Side-chain swaps in an antibody Fv against a putative restriction endonuclease

The target is a putative restriction endonuclease domain-containing protein from Cytophagales.

Target sequence: MTSEEFYTFCQDNPTYKFERDPDGRIFVMPNTGGKTGIRNSKLNLRVGIWNEQTNAGEVFDSSTAFDLPDGSTRSPDVAWVSRERWDALTEQQQEKFPPVCPDFVIELLRADVRSPSDSLSVTKKKMTDVWIKNGCRLAWLIDPKSQTTHIFRANGEIQIIEGFDKSLSGETVLPGFTLTL

Starting Fv, numbered sequentially along each chain: VH: QVQLQQSGPRLVRPSQTLSLTCAISGDSDSDELVAWSWIRQSPSRGLEWLGRTFPGLKGLNDYAVSVKSRITVNPDTSRNQFTLQLNSVTPEDTALYYCARTRHHGYDLANFYLDYWGQGTLVTVSS VL: QSALTQPASVSGSPGQSITISCTGTSSDVGRYDYFNWYQQHPDKAPKVLLYEDSKRPSGVSSRFSGSKSGNTASLTISGLQAEDQADYHCSSRTSWQRLVFGGGTKLTVL

This is the structural model for those sequences.
């Protein structure tokens, strides 16, 4: 399935959320449970307040999918794209799945345990092989169950922060942004 | 559970269209996205998956490479059934045809298995 | 030429354990793929025996177990019984085909 075919497919099936890998495989994303929904809403709000104050770019929630350079289409829980990169897109590109990898993403691990032993390891690999490899500059994987945050940086560095009482920094990517979970 | 009952002609002439129907009965409710497949079996090629349809999804065509130019699988949710149409048949399409329920591995539509099968319909393609 | 290779036949005596292999024949088989197994008695439709490499549907005996290593899946039948005499088919996918079956293995119980 091509990118254009996938966009049409998603629009024709609005009750489901889908992702597509570089080989064109389609994944159906589950609905978010209430606790995960609350966390996602709070994360989007905090990044949104920072961005409204700075006007540094645009913030996207989990309803937006992005067409990445590797040919995949992915929908992170929170995304931020710099003003420069967002404004470089055409109006048509901005209306559909934007053909840009976000500069910053957050992924929340779900408490749903369909494959609990694989969900952390699979998502850690996604942070590196999808987000960082496609040009994301800073990515956070938040694990509420263990209360840990995995920080992935463009240079390949991975840092683990244990405890939600610790402050997280947007670093140079989101200057002045801090968040305590 | 689910029961699948097949119907359709057992003799088809070359160049015609093979048409089969699979009626679905029983409790099929699930939290998973369900699809319905056609499979055939012959001594020379063994089991071959032909294609599937997703009644709950629009615009997803998913057919085996060997038949994709000739096959159509359509749901008929009003009659709780689905159909196979295979155009321009040759004697090489002679096989035992099965319908089956398709189950996916979690949320990955690319990996699936067939958990309930119909009884099979032997279709002979000859003059 | 199937993308999945199975031995044409295997045999065993009642009470023994036997293993049937299923190996991907190209480098694109086995990427994030699950293997499934089907049992088929003569003149009957196949019946799913294992899915997701090793999971048993309700009603399938614990004598049937499965494993995977790389692109090779294995079906093990312990405590072999006369009723286990059947054809056994594996299935998986490739990068170009959603579902492929192995050639099948005829199990004879002696």
């Amino acid at each position: 399935m091509t990118s254009e075919e996938f966009y049409t497919f998603c629009q024709d099936n609005p009750t489901y959320k889908f992702e597509r890998d570089p080989d064109g495989r389609i994944f159906v994303m589950p609905n978010t449970g209430g606790k995960t929904g609350i966390r996602n809403s709070k994360l989007n709000l905090r990044v949104g307040i920072w961005n409204e104050q700075t006007n540094a770019g645009e913030v996207f929630d989990s309803s937006t999918a992005f067409d990445l350079p590797d040919g995949s289409t992915r929908s992170p829980d929170v995304a931020w794209v710099s003003r420069e990169r967002w404004d470089a897109l055409t109006e048509q590109q901005q209306e559909k799945f934007p053909p840009v990898c976000p500069d910053f993403v957050i992924e929340l691990l779900r408490a749903d345990v369909r494959s609990p032993s694989d969900s952390l390891s699979v998502t850690k690999k996604k942070m590196t092989d999808v987000w960082i490899k496609n040009g994301c500059r800073l990515a956070w994987l938040i694990d509420p169950k263990s209360q840990t945050t995995h920080i992935f940086r463009a240079n390949g560095e991975i840092q683990i922060i244990e405890g939600f009482d610790k402050s997280l920094s947007g670093e140079t990517v989101l200057p002045g942004f801090t968040l305590t979970l | 559970q689910v029961q699948l009952q097949q119907s359709g002609p057992r003799l088809v002439r070359p160049s015609q269209t093979l048409s089969l129907t699979c009626a679905i009965s029983g409790d099929s409710d699930s939290d998973e996205l369900v699809a319905w497949s056609w499979i055939r079996q012959s001594p020379s090629r063994g089991l071959e998956w032909l294609g599937r349809t997703f009644p709950g999804l629009k615009g997803l065509n998913d057919y085996a490479v060997s038949v994709k130019s000739r096959i159509t699988v359509n749901p008929d949710t009003s009659r709780n059934q689905f159909t196979l149409q295979l155009n321009s048949v040759t004697p090489e399409d002679t096989a035992l045809y099965y319908c089956a329920r398709t189950r996916h591995h979690g949320y990955d539509l690319a990996n699936f298995y067939l958990d309930y099968w119909g009884q099979g319909t032997l279709v002979t393609v000859s003059s | 030429q199937s993308a999945l290779t199975q031995p044409a036949s295997v045999s065993g005596s009642p009470g023994q354990s036997i293993t049937i292999s299923c190996t991907g024949t190209s480098s694109d088989v086995g990427r994030y793929d699950y293997f499934n197994w089907y049992q088929q008695h003569p003149d009957k439709a196949p019946k799913v025996l294992l899915y997701e490499d090793s999971k048993r549907p309700s009603g399938v005996s614990s004598r049937f177990s499965g494993s995977k290593s790389g692109n090779t899946a294995s079906l093990t039948i312990s405590g072999l019984q006369a009723e286990d005499q059947a054809d056994y088919h594996c299935s998986s996918r490739t990068s170009w085909q959603r579902l492929v079956f192995g050639g099948g293995t005829k199990l004879t119980v002696l």

All structures and outcomes here come from computed predictions, not from measurements.

1. The first design carries H:L57S+H:L109F (H: and L: mark the Fv's heavy and light chains; target residues have no prefix). H:Leu57 rests against Phe9, Asn13 and Tyr16, while H:Leu109 touches Ile26 and Val28 and shares a backbone hydrogen bond with Ile26. Our model estimates that the swaps greatly diminish binding, so the start remains the parent sequence. No reliable pose emerges. Serine may remove useful nonpolar surface, phenylalanine may crowd the target strand, or both.

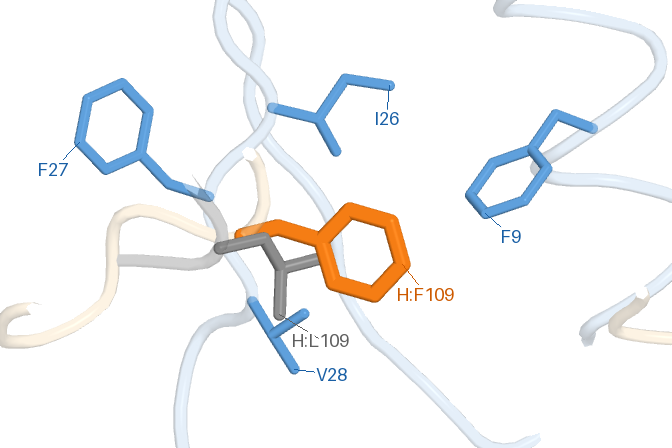
H:L109F near Phe9, Ile26 and Val28, with the old side chain gray, the new one orange and target residues blue. Only one of the repeated predictions is pictured each time, with dashes for its possible hydrogen bonds; the text goes by what most predictions agree on, which may be fewer bonds.

2. H:L57Y+H:L109I replaces the same leucines, the first lying against Phe9, Asn13 and Tyr16, the second against Ile26 and Val28. This variant is predicted to bind less avidly than the parent sequence. Its placement is uncertain. Both replacements offer ample nonpolar surface, so shape probably matters in at least one position.

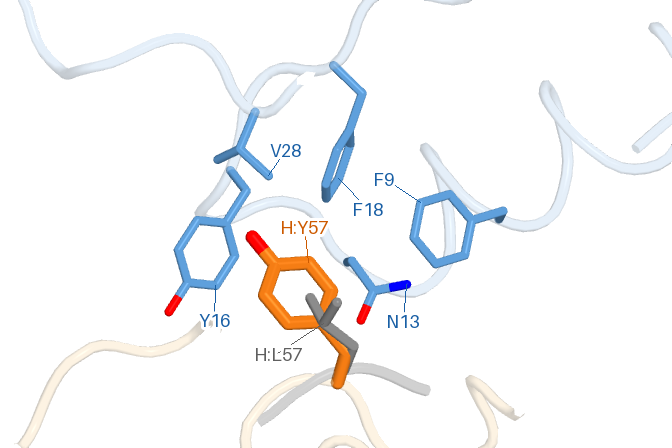
H:L57Y laid onto the parent's pose, among Phe9, Asn13, Tyr16 and Phe18.

3. H:L109H+L:R31H changes the leucine on Ile26 and Val28, along with an arginine that grazes Asp23. Predicted recognition is far poorer than in the parent sequence. There is no dependable pose, but polar histidine plausibly suits two aliphatic neighbors less well than leucine does.

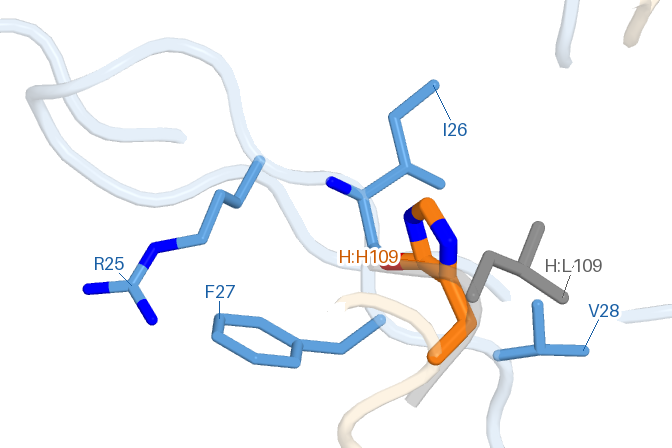
H:L109H beside the target strand from Arg25 to Val28.

4. H:G59M+H:D108Y replaces a glycine at the edge of Phe9 and an aspartate that forms a salt bridge with Arg25 and leans on Phe27. Relative to the parent sequence, the swaps are expected to make a poorer binder. The new contacts are unresolved. Either the lost charge or the added bulk in CDR-H2 could be responsible.

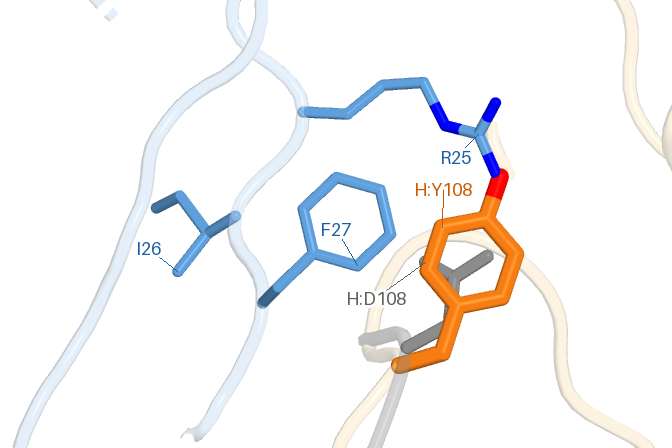
H:D108Y laid onto the parent's pose, with Arg25, Ile26 and Phe27.

5. In H:D31E+H:L60E, the outgoing aspartate only brushes Arg114, whereas the leucine sits against Phe9. Our model estimates that binding diminishes. It cannot place the variant securely. A carboxylate is costly to strip of water beside an aromatic ring, which makes H:Glu60 the likelier cause, though it is not tested alone.

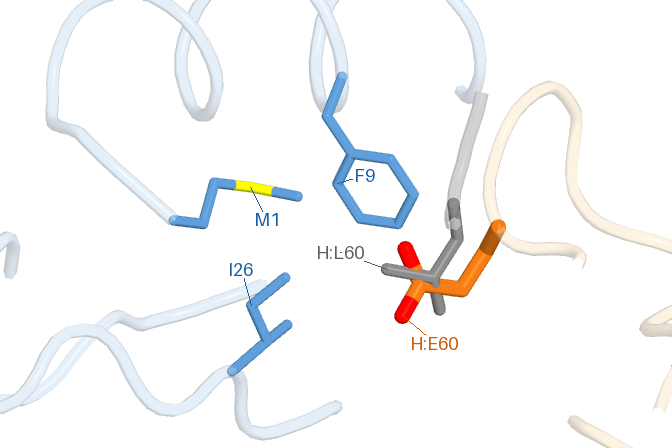
H:L60E with Met1, Phe9 and Ile26.

6. H:D31Y+H:Y107D alters the aspartate near Arg114 and a CDR-H3 tyrosine that touches Val28, Pro30 and Arg114 while pairing its backbone with Val28. The variant is expected to bind about as well as the parent sequence, which is retained. H:Tyr31 finds no lasting contact. H:Asp107 keeps the backbone bond and hydrogen-bonds to Ser115 and Ser117, but approaches the like charge of Asp118. The polar gains may roughly offset that repulsion and the lost packing.

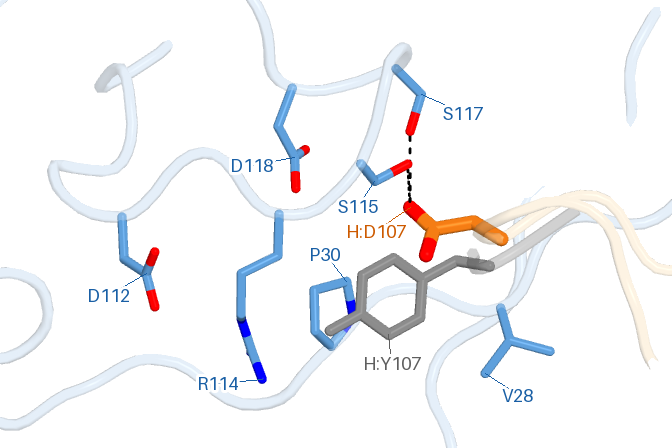
H:Y107D among Val28, Pro30, Arg114, Ser115, Ser117 and Asp118.

7. L:W96G+L:Q97G removes two CDR-L3 side chains, neither in steady contact with the target. Predicted recognition improves, and this design becomes the parent sequence. L:Gly96 now skims Asp23, and L:Gly97 skims Arg25. Such faint contacts do not explain the gain; a smaller, more flexible loop may settle more easily against the target.

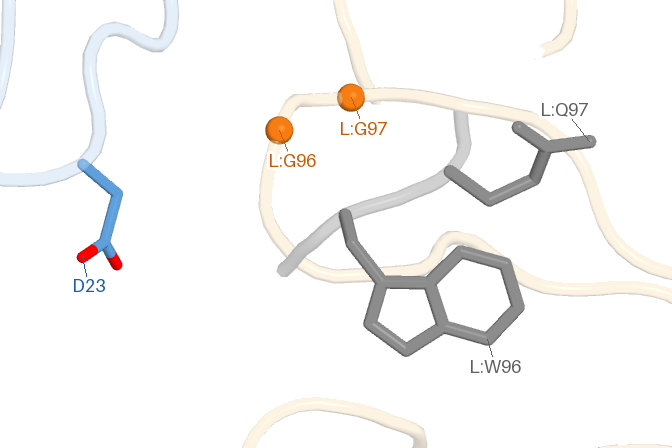
L:W96G+L:Q97G near Asp23, with the previous binder laid onto the new pose.

8. H:L33I+H:L60Y exchanges one leucine lying on Tyr16 and Val28 and another lying on Phe9. The result is modelled as a roughly equivalent binder, and the parent sequence stays. H:Ile33 keeps both partners, while H:Tyr60 reaches Met1 and Ile26 as well as Phe9. The patch seems to accept a larger ring, though the wider contact brings this pair no evident advantage.

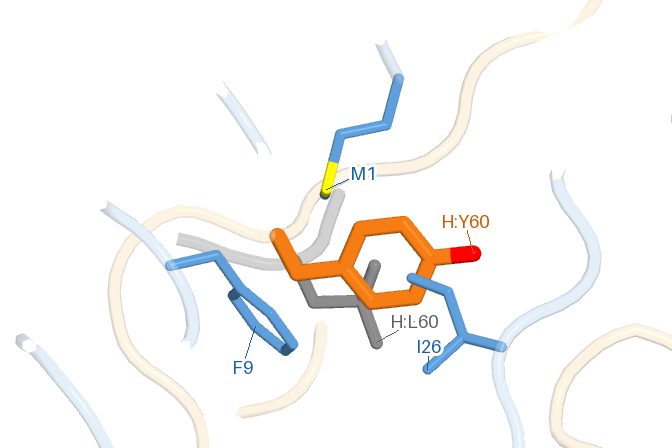
H:L60Y with Met1, Phe9 and Ile26.

9. H:Y107F+L:D33K takes the hydroxyl from the tyrosine, which now rests on Pro30 and still pairs with the Val28 backbone, and replaces an aspartate salt-bridged to Arg25. Our model estimates weaker binding than for the parent sequence. No trustworthy pose results. Repulsion between lysine and Arg25 is a reasonable explanation, although the missing hydroxyl may contribute.

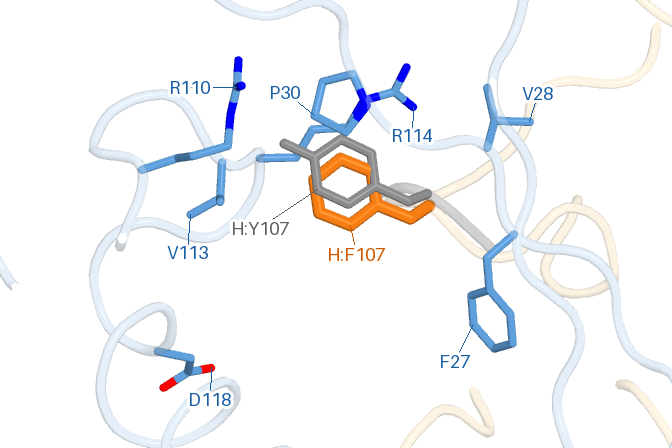
H:Y107F near Val28, Pro30, Arg110 and Arg114.

10. H:L60V+H:D108L shortens the leucine on Phe9 and replaces the aspartate that engages Arg25 and Phe27. The variant is predicted to bind far less avidly than the parent sequence. Its geometry is uncertain, but leucine cannot balance the charge of Arg25, and valine may cover Phe9 less fully.

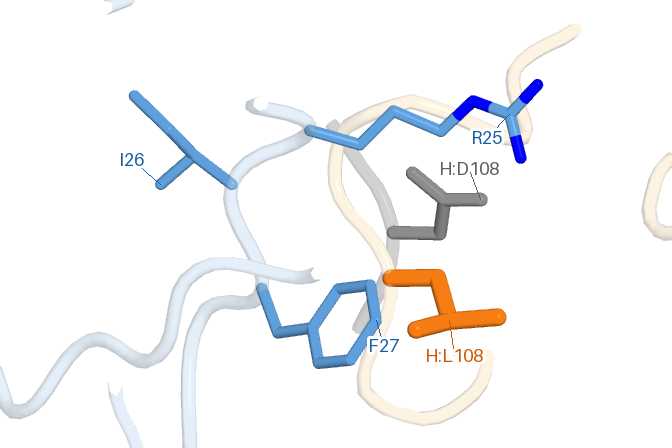
H:D108L beside Arg25, Ile26 and Phe27.

11. H:L33Y+H:Y107M changes the leucine against Tyr16 and Val28 and the tyrosine that meets Pro30 and the Val28 backbone. Computed recognition is poorer than in the parent sequence. H:Met107 preserves the backbone bond and lies along Val28, Met29 and Pro30. H:Tyr33 keeps Val28 but cedes Tyr16 to H:Glu32, and the salt bridge from L:Asp33 to Arg25 disappears. The swaps may shift the Fv enough to cost it contacts elsewhere.

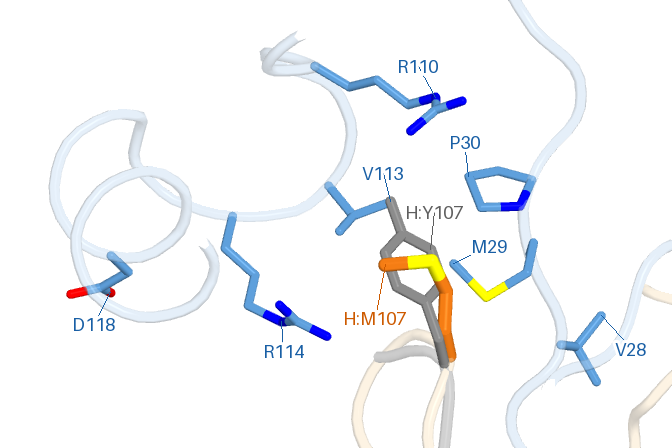
H:Y107M near Val28, Met29, Pro30 and Arg110.

12. H:G59P+H:L60Y alters adjacent CDR-H2 residues, the glycine just reaching Phe9 and the leucine pressed against it. Relative to the parent sequence, this is predicted to be a much poorer binder. No pose is convincing. Since design 8 tolerates H:Tyr60, suspicion falls on proline, whose ring forbids many backbone conformations open to glycine.

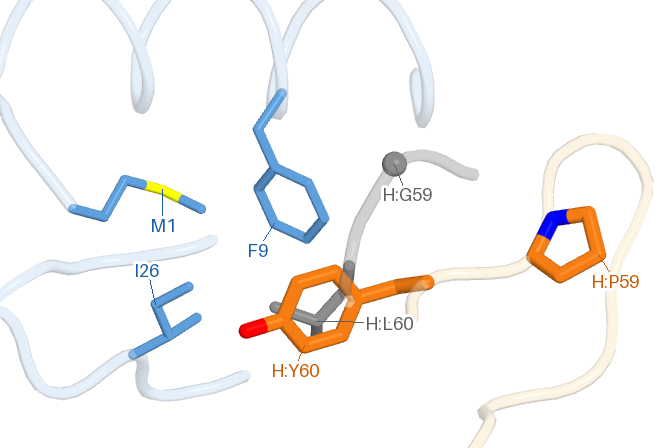
H:G59P+H:L60Y laid onto the parent's pose, with Met1, Phe9 and Ile26.

13. H:G56K+H:A110G replaces a glycine in faint contact with Asn13 and Tyr16 and an alanine resting on Arg25. Our model estimates a large boost in binding, and the design becomes the parent sequence. H:Lys56 has the same faint contacts, H:Gly110 brushes Ile26, and H:Tyr107 gains Met29, yet H:Asp108 and L:Asp33 lose their salt bridges to Arg25. The contacts do not account for so large a gain. Glycine may let CDR-H3 fit the strand better, but neither swap can be credited alone.

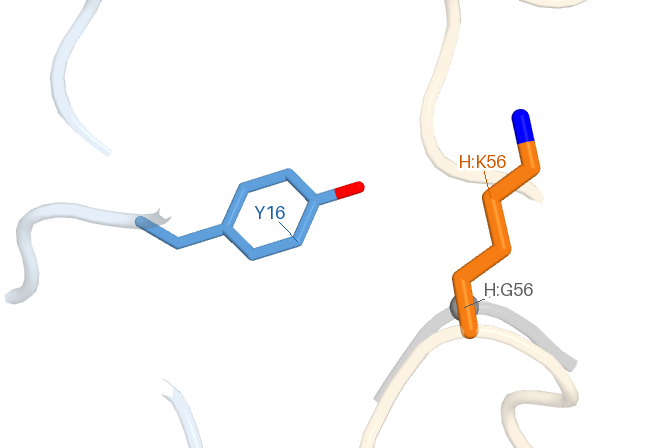
H:G56K beside Tyr16.

14. H:K58T+L:R93S removes two positive charges: a lysine with a backbone hydrogen bond to Asn13, and an arginine lying against the similarly charged Arg25. The variant is predicted to bind more avidly and becomes the parent sequence. H:Thr58 keeps the bond and adds contact with Asp12, while L:Ser93 scarcely reaches Arg25. The salt bridges from H:Asp108 and L:Asp33 return, and H:Leu60 extends to Ile26. Relief of repulsion around Arg25 is a plausible reason, though threonine may share the credit.

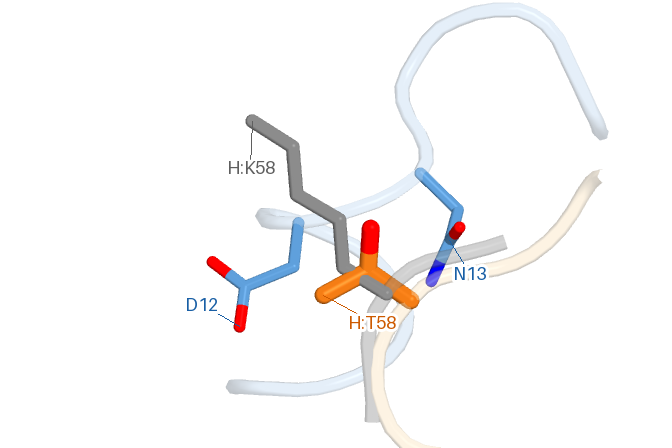
H:K58T with Asp12 and Asn13.

15. H:K56T+L:D33R exchanges the lysine skirting Asn13 and Tyr16 and the light-chain aspartate paired with Arg25. Predicted recognition is far poorer than in the parent sequence. H:Thr56 gains a hydrogen bond to Tyr16, but L:Arg33 puts positive charge against Arg25. L:Thr94 loses its backbone hydrogen bond to Arg25, H:Leu60 loses Ile26, and H:Tyr107 loses Met29. As in design 9, charge reversal is the probable cause, though it is again one of two changes.

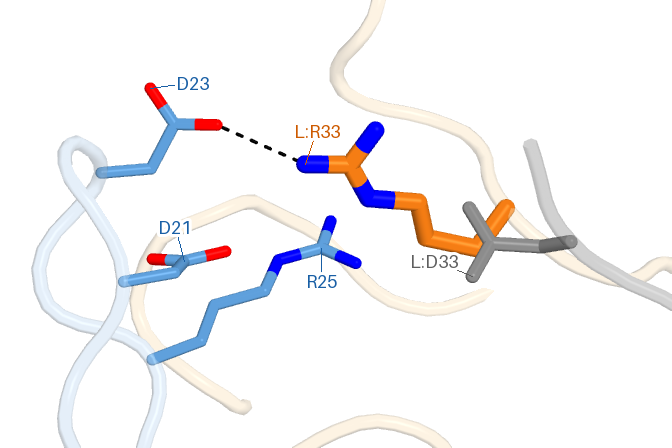
L:D33R near Asp21, Asp23 and Arg25.

16. H:L60V+L:G97L trims the leucine spanning Phe9 and Ile26 and enlarges a glycine at the fringe of Arg25. Relative to the parent sequence, the swaps are expected to make a much poorer binder. H:Val60 reaches only Phe9, and L:Leu97 holds no stable contact. L:Thr94 and L:Ser95 lose their backbone hydrogen bonds to Arg25, and H:Tyr107 leaves Met29. Valine appears too short, while leucine may distort CDR-L3.

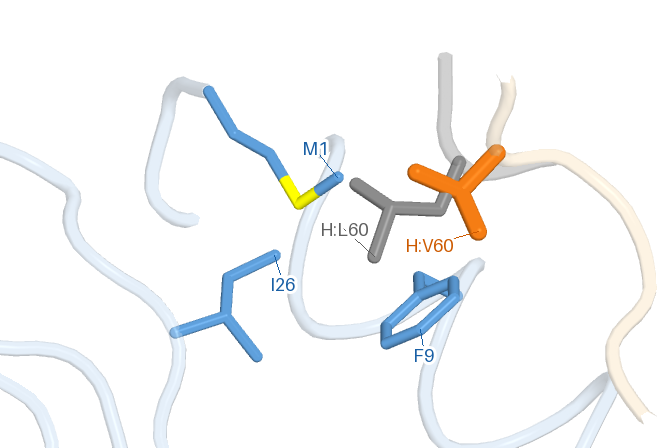
H:L60V with Met1, Phe9 and Ile26.

17. H:G59V+L:T94Q replaces a glycine lightly touching Met1 and Phe9 and the threonine with a backbone hydrogen bond to Arg25. Our model estimates that binding falls far below that of the parent sequence. H:Val59 merely grazes Phe9, and L:Gln94 grazes Arg25. L:Ser95 also loses its bond to Arg25, H:Leu57 loses Phe18, and H:Tyr107 loses Met29. Either swap may unsettle a loop and displace its neighbors.

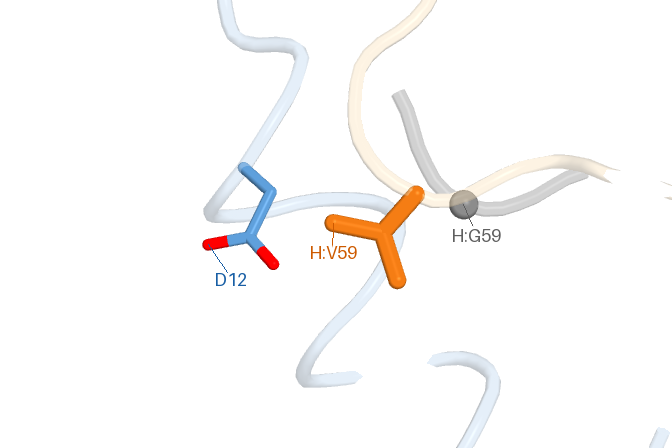
H:G59V near Asp12.

The best of the series is design 14, which is predicted to bind far better than the start and has a confidently modelled interface. It carries L:W96G+L:Q97G, H:G56K+H:A110G and H:K58T+L:R93S.

Final sequence: VH: QVQLQQSGPRLVRPSQTLSLTCAISGDSDSDELVAWSWIRQSPSRGLEWLGRTFPKLTGLNDYAVSVKSRITVNPDTSRNQFTLQLNSVTPEDTALYYCARTRHHGYDLGNFYLDYWGQGTLVTVSS VL: QSALTQPASVSGSPGQSITISCTGTSSDVGRYDYFNWYQQHPDKAPKVLLYEDSKRPSGVSSRFSGSKSGNTASLTISGLQAEDQADYHCSSSTSGGRLVFGGGTKLTVL

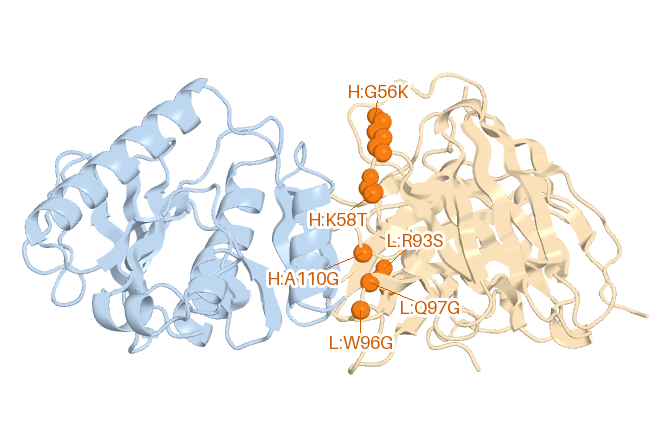
The final complex, with the target pale blue, the binder pale orange and side chains that differ from the start as orange spheres.

Against this target, the predictions favor a CDR-H3 that pairs its backbone with the target strand, H:Tyr107 with Val28 and H:Leu109 with Ile26. Every design replacing H:Leu109 ranks lower, though each has a second swap. H:Tyr107, which in the final model also touches Met29 and Pro30 and hydrogen-bonds to Arg110, seems more adaptable, since a design with aspartate there holds level.

The patch formed by Phe9, Tyr16, Phe18, Ile26 and Val28 favors nonpolar side chains of the right reach, supplied by H:Leu33, H:Leu57 and H:Leu60. Isoleucine at H:33 and tyrosine at H:60 are tolerated together, whereas designs with valine or glutamate at H:60 fare worse. Nearby, H:Thr58 holds Asp12 and Asn13.

Around Arg25, the predictions favor the negative charges of H:Asp108 and L:Asp33, backbone hydrogen bonds from L:Thr94 and L:Ser95, and a small neutral residue at L:93. They also favor glycine at H:59, L:96 and L:97, and H:Gly110 together with H:Lys56. They weigh against positive charge beside Arg25 and against bulky or rigid replacements for the glycines at H:59 and L:97, even though these hardly touch the target.